Engineer: The binder covers a patch of loops and short helices on a metal-sulfur cluster assembly factor from Verrucomicrobiota.

The target sequence is MIREEALWEALRRVVDPELGCNIVDLGLVYELECREDRVRVHMTTTNPGCPLEGVLVAGAQQALLSVPGVTEAEVIVVHDPPWHPGLVRPEGWSDLHARD

The starting minibinder, 89 residues long, is DRRIEAIRKLIRMLLRYVREGGDDIAERTLRNILMIIRRIARRNREAARELIEIMIEILEILKRKSPRYGDGIGDDLIRELEEIRAKIQ

Analyst: The binder's first two helices lie across that patch, which runs from the target's Glu18 and Leu19, past Trp83, His84 and Pro85, to Trp93, Leu96, His97 and Asp100. All structures and binding effects here are predicted, not measured. Each design is compared with its parent, the best so far.

Engineer: Take L10W/Y17Q. In helix 1, Leu10 rests against the target's Leu19, Trp83 and Trp93, and Tyr17 against its His84. Is it true that this design and the parent are predicted to bind about equally?

Analyst: False, it is predicted to bind far worse, with no reliable placement on the target. Tryptophan may overfill the hydrophobic site, while glutamine gives up an aromatic ring. Either could be responsible.

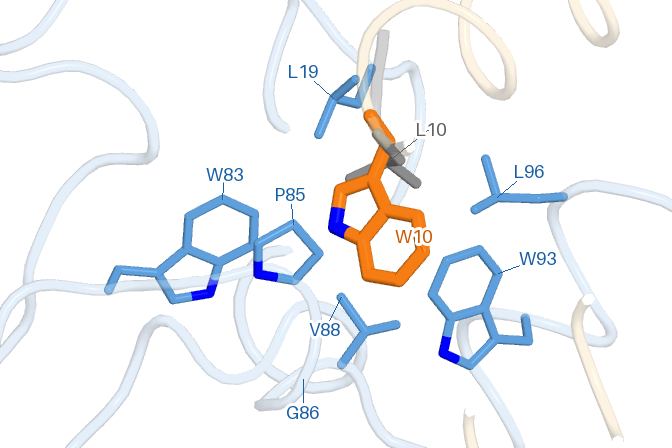
L10W overlaid on the parent's pose near target Leu19, Trp83 and Trp93, with the old side chain gray, the new one orange and target residues blue. Each close-up shows one of several predicted models, with close polar atoms joined by dashes; a bond that most other predictions lack is treated as absent in the text.

Engineer: In D24E/R39Q, the binder's loop residue Asp24 only grazes target His84. Arg39, in helix 2, hydrogen-bonds to target His97 and forms a salt bridge with Asp100. Is this a predicted downgrade?

Analyst: No, essentially a lateral move, so the parent stays. Glu24 remains peripheral, and Gln39 just leans on His97. Arg39's polar bonds appear dispensable here.

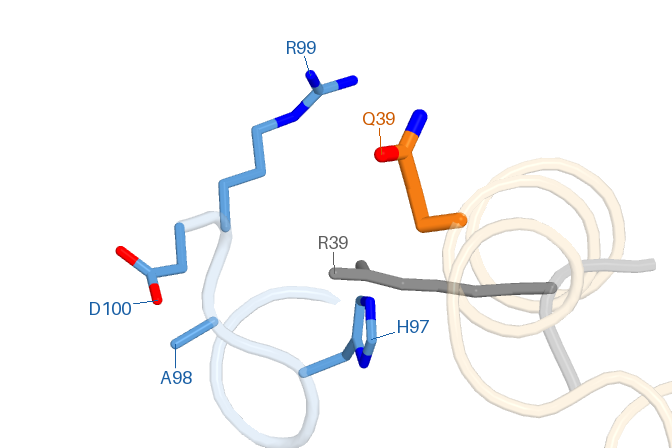
R39Q beside target His97 and Asp100.

Engineer: With A6V/N32E, Ala6 in helix 1 touches target Leu19, and Asn32 in helix 2 touches Trp93. Does predicted binding rise?

Analyst: No, it stays flat, and neither is kept. Both new side chains meet the same partners, which suggests some room at these positions.

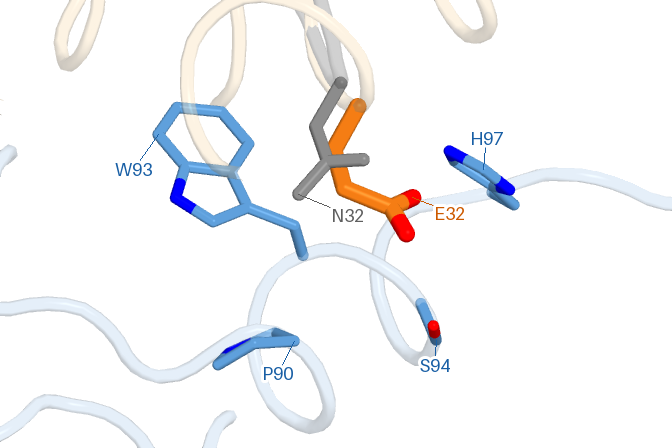
N32E beside target Trp93 and His97.

Engineer: Consider R3I/Y17H. Arg3, in helix 1, hydrogen-bonds to the target's Leu96 backbone and lies against the like-charged Arg99. Tyr17 meets His84. I claim predicted binding is about equal to the parent's.

Analyst: False, it is worse. Ile3 contacts target Arg99 and Asp100 but cannot make the hydrogen bond, and His17 offers His84 a smaller ring. Those losses may outweigh any relief of charge repulsion.

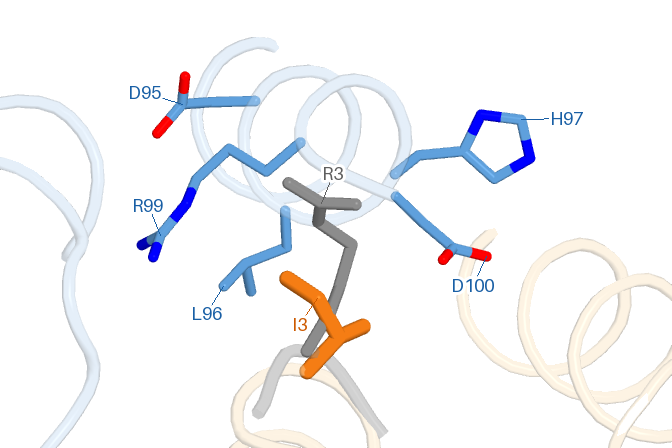
R3I near target Leu96, Arg99 and Asp100.

Engineer: In I33W/R39Y, helix 2's Ile33 sits against target Trp93, and Arg39 engages His97 and Asp100. Should we expect a downgrade?

Analyst: Yes, a predicted downgrade, and the pose becomes uncertain. Since glutamine was tolerated at 39, added bulk at either position seems likelier to matter than the lost charge.

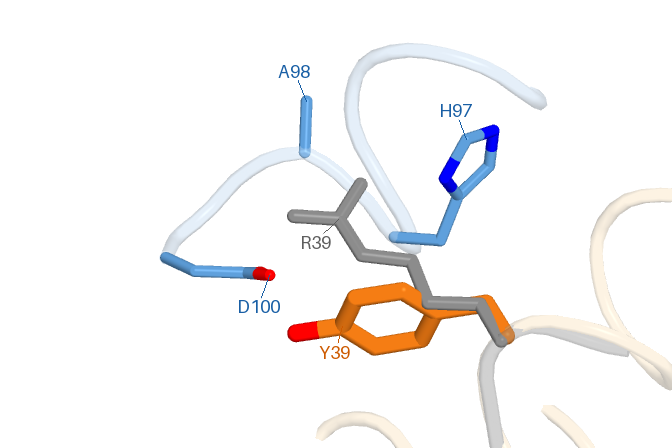
R39Y overlaid on the parent's pose near target His97 and Asp100.

Engineer: R3I/I7A changes two helix 1 contacts with target Leu96: Arg3's backbone hydrogen bond and Ile7's packing. Does computed binding go up?

Analyst: No, it falls, and no dependable pose emerges. Losing a donor and shortening a hydrophobic side chain plausibly leaves Leu96 poorly held.

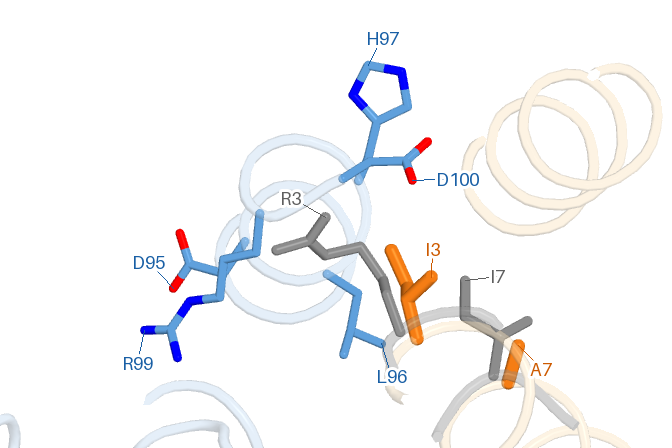
R3I/I7A around target Leu96 and Arg99.

Engineer: For A6L/I25P, Ala6 touches target Leu19, and the binder's loop residue Ile25 brushes Gly86. True or false: the predictions put this level with the parent?

Analyst: False, predicted binding is far worse, and the placement is unresolved. Proline may distort the loop between the helices, or leucine may fit poorly.

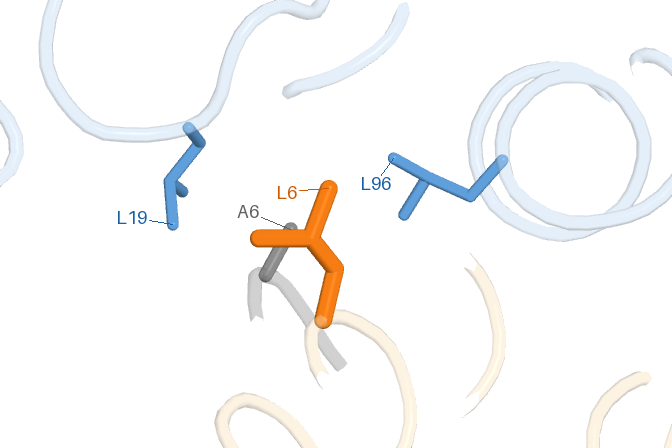
A6L near target Leu19 and Leu96.

Engineer: In M13I/I33L, helix 1's Met13 lies on target Trp83 and Pro85, and Ile33 on Trp93. Do the predictions count this as a downgrade?

Analyst: No, a large upgrade, and it becomes the parent. Ile13 adds target His84 to its partners, while Leu33 stays on Trp93. The binder's Asn32 and Met35 now reach His97, and Thr29 shifts from Trp93 to Pro85. Reshaped hydrophobic side chains may seat the helices better, though neither substitution is tested alone.

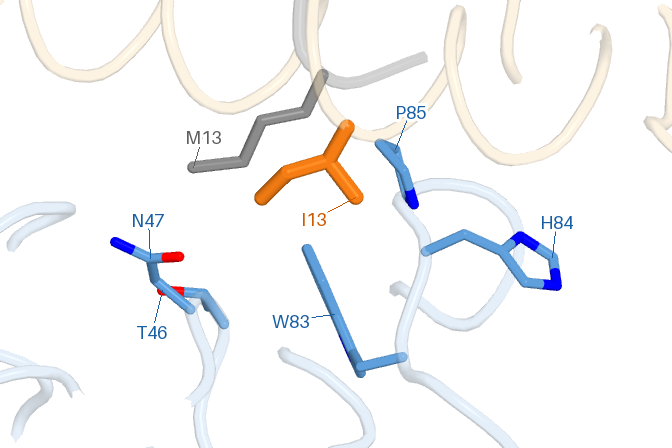
M13I near target Trp83, His84 and Pro85.

Engineer: Now L33Y/R43E, both in helix 2. Leu33 contacts target Trp93, and Arg43 has no persistent partner in this parent. Does predicted binding improve?

Analyst: No, it falls sharply, without a trustworthy pose. As with tryptophan earlier, a ring at 33 may be too bulky. Glu43 could also repel target Asp100.

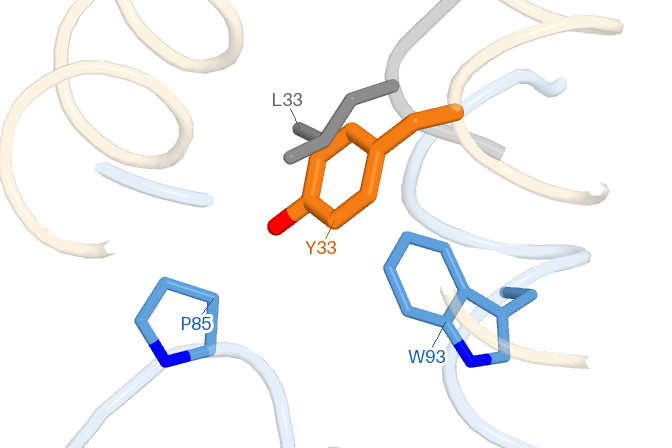
L33Y near target Pro85 and Trp93.

Engineer: With L14M/Y17L in helix 1, Leu14 touches target Pro85 and Tyr17 touches His84. Is predicted binding about equal to the parent's?

Analyst: No, far worse. Both contacts survive, so the contacts alone don't explain it. Leucine may be a poor stand-in for a flat ring against histidine.

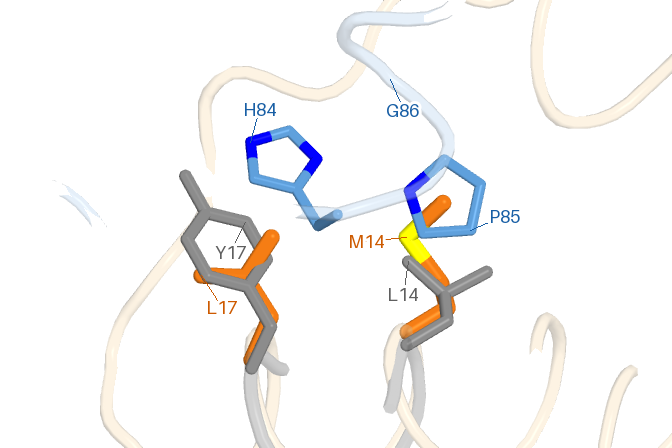
L14M/Y17L beside target His84 and Pro85.

Engineer: What about R3Y? Here Arg3 hydrogen-bonds to the backbones of target Leu19 and Leu96, and also rests on Leu96. Is that a predicted step down?

Analyst: No, an upgrade, and R3Y is carried forward. Tyr3 keeps the Leu96 hydrogen bond and lies against target Arg99 and Asp100. Unlike isoleucine, tyrosine can shed the positive charge while still donating a hydrogen bond, which may explain the gain.

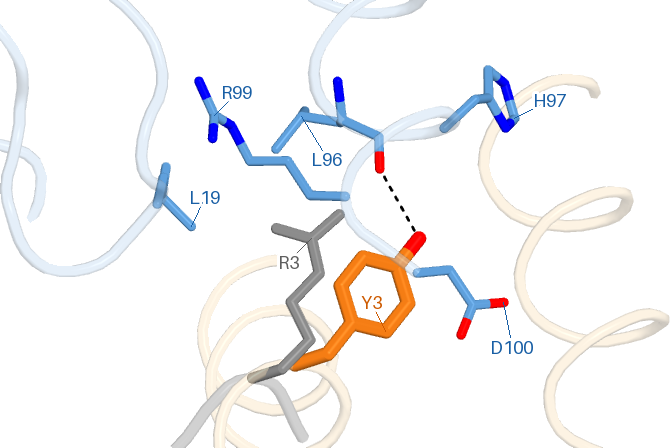
R3Y near target Leu96, Arg99 and Asp100.

Engineer: In L10S/Y17R, Leu10 nestles among target Leu19, Trp83 and Pro85, and Tyr17 meets His84. Does modelled binding rise?

Analyst: No, it drops steeply, and the binder has no convincing placement. Serine probably leaves the hydrophobic site underfilled, although losing Tyr17 again confounds the result.

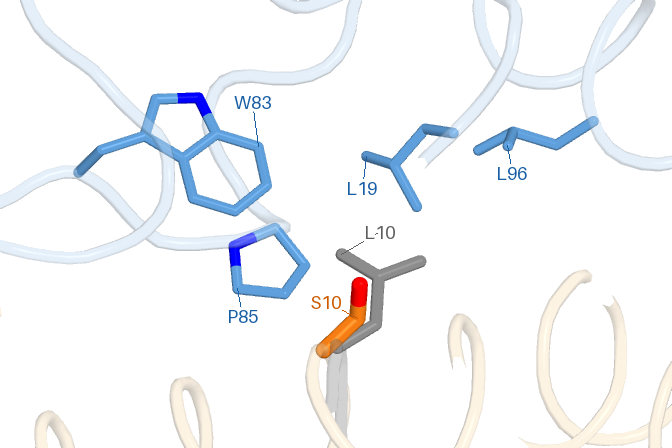
L10S overlaid on the parent's pose near target Leu19, Trp83 and Pro85.

Engineer: For I25V/N32E, Ile25 now touches target His84, while Asn32 lies on Trp93 and hydrogen-bonds to His97. I claim this design and the parent are predicted to bind about equally.

Analyst: True, and the parent stays. Val25 loses steady contact, apparently at little cost, and Glu32 keeps both of asparagine's interactions.

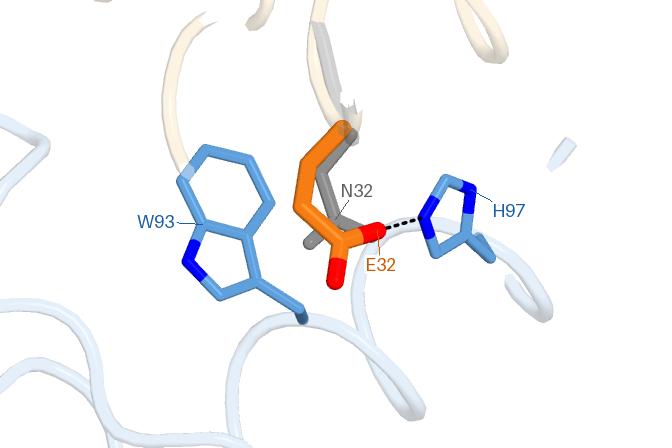
N32E between target Trp93 and His97.

Engineer: E5R/A6I alters helix 1, where Glu5 has no lasting target contact and Ala6 touches target Leu19. Is it a downgrade in the predictions?

Analyst: No, an upgrade, and both are kept. Ile6 contacts Leu19, and the binder's Leu10 now reaches target Leu96. Fuller hydrophobic packing may help, but the valine design was flat and the leucine one fared badly, each with another substitution. Arg5 makes no steady contact, yet could contribute through charge.

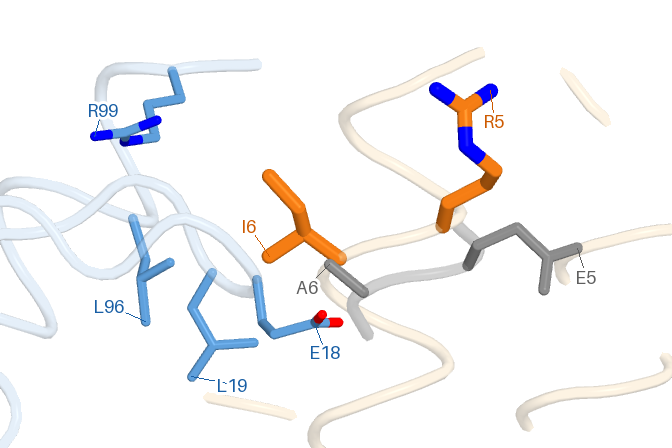
E5R/A6I near target Glu18, Leu19 and Leu96.

Engineer: In D24N/N32Q, Asp24 skims target His84, and Asn32 engages Trp93 and His97. Does predicted binding increase?

Analyst: No, it falls. The contacts are essentially unchanged and offer no explanation.

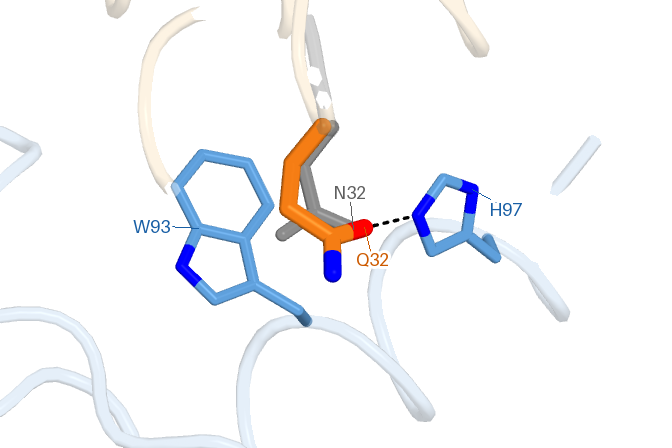
N32Q beside target Trp93 and His97.

Engineer: Take I13Q/I36T. Ile13 lies against target Thr46 and Trp83, and helix 2's Ile36 against Trp93 and His97. True or false: predicted binding matches the parent's?

Analyst: False, it is far worse. Gln13 hydrogen-bonds to the Thr46 backbone but leaves Trp83, and Thr36 only grazes His97. The binder's Tyr3 and Arg16 also lose their hydrogen bonds to target Leu96 and Asn47. One new polar bond probably cannot repay uncovering the tryptophans.

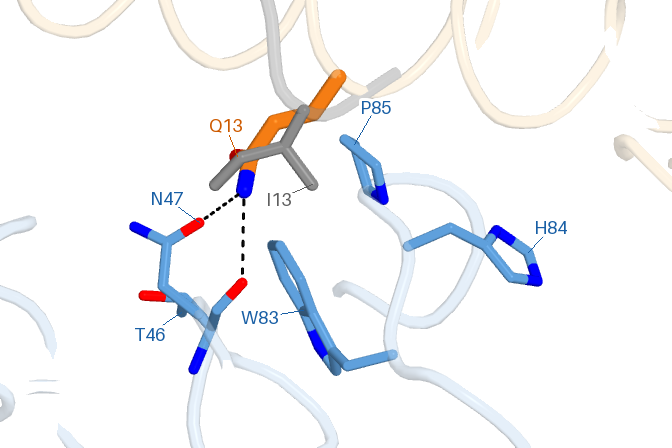
I13Q near target Thr46, Asn47 and Trp83.

Engineer: Which design is best overall, and what does this target want?

Analyst: The best carries R3Y/E5R/A6I/M13I/I33L. It has a confidently modelled interface and is predicted to bind far better than the start.

Its sequence is DRYIRIIRKLIRILLRYVREGGDDIAERTLRNLLMIIRRIARRNREAARELIEIMIEILEILKRKSPRYGDGIGDDLIRELEEIRAKIQ

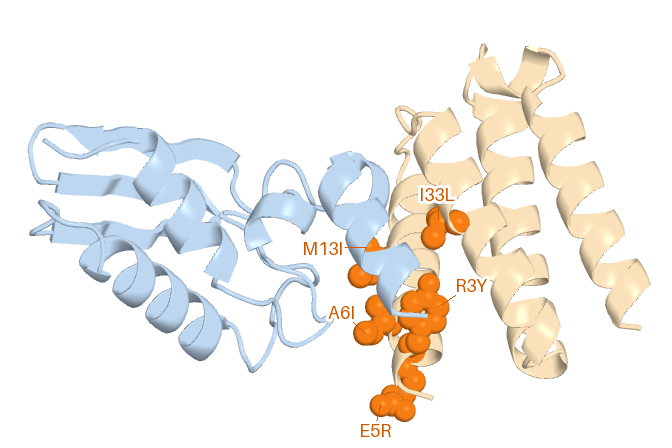
The final complex, with the target pale blue, the binder pale orange and side chains that differ from the start as orange spheres.

The predictions favor medium-sized aliphatic side chains over the target's hydrophobic surface: binder Ile6 on Leu19, Leu10 among Leu19, Trp83, Pro85, Trp93 and Leu96, Ile13 on Trp83, Leu14 on Pro85, and Leu33 and Ile36 on Trp93. On either side, they favor Tyr3 hydrogen-bonding to the target's Leu96 backbone and Tyr17 against its His84. Binder position 32 accepts asparagine or glutamate beside target His97, and Arg39's salt bridge looks optional.

They disfavor large rings at binder positions 10 and 33, polar residues at 10, 13 and 36, isoleucine at 3, proline at 25 and replacing Tyr17. These cautions all come from paired substitutions, so each is an inference.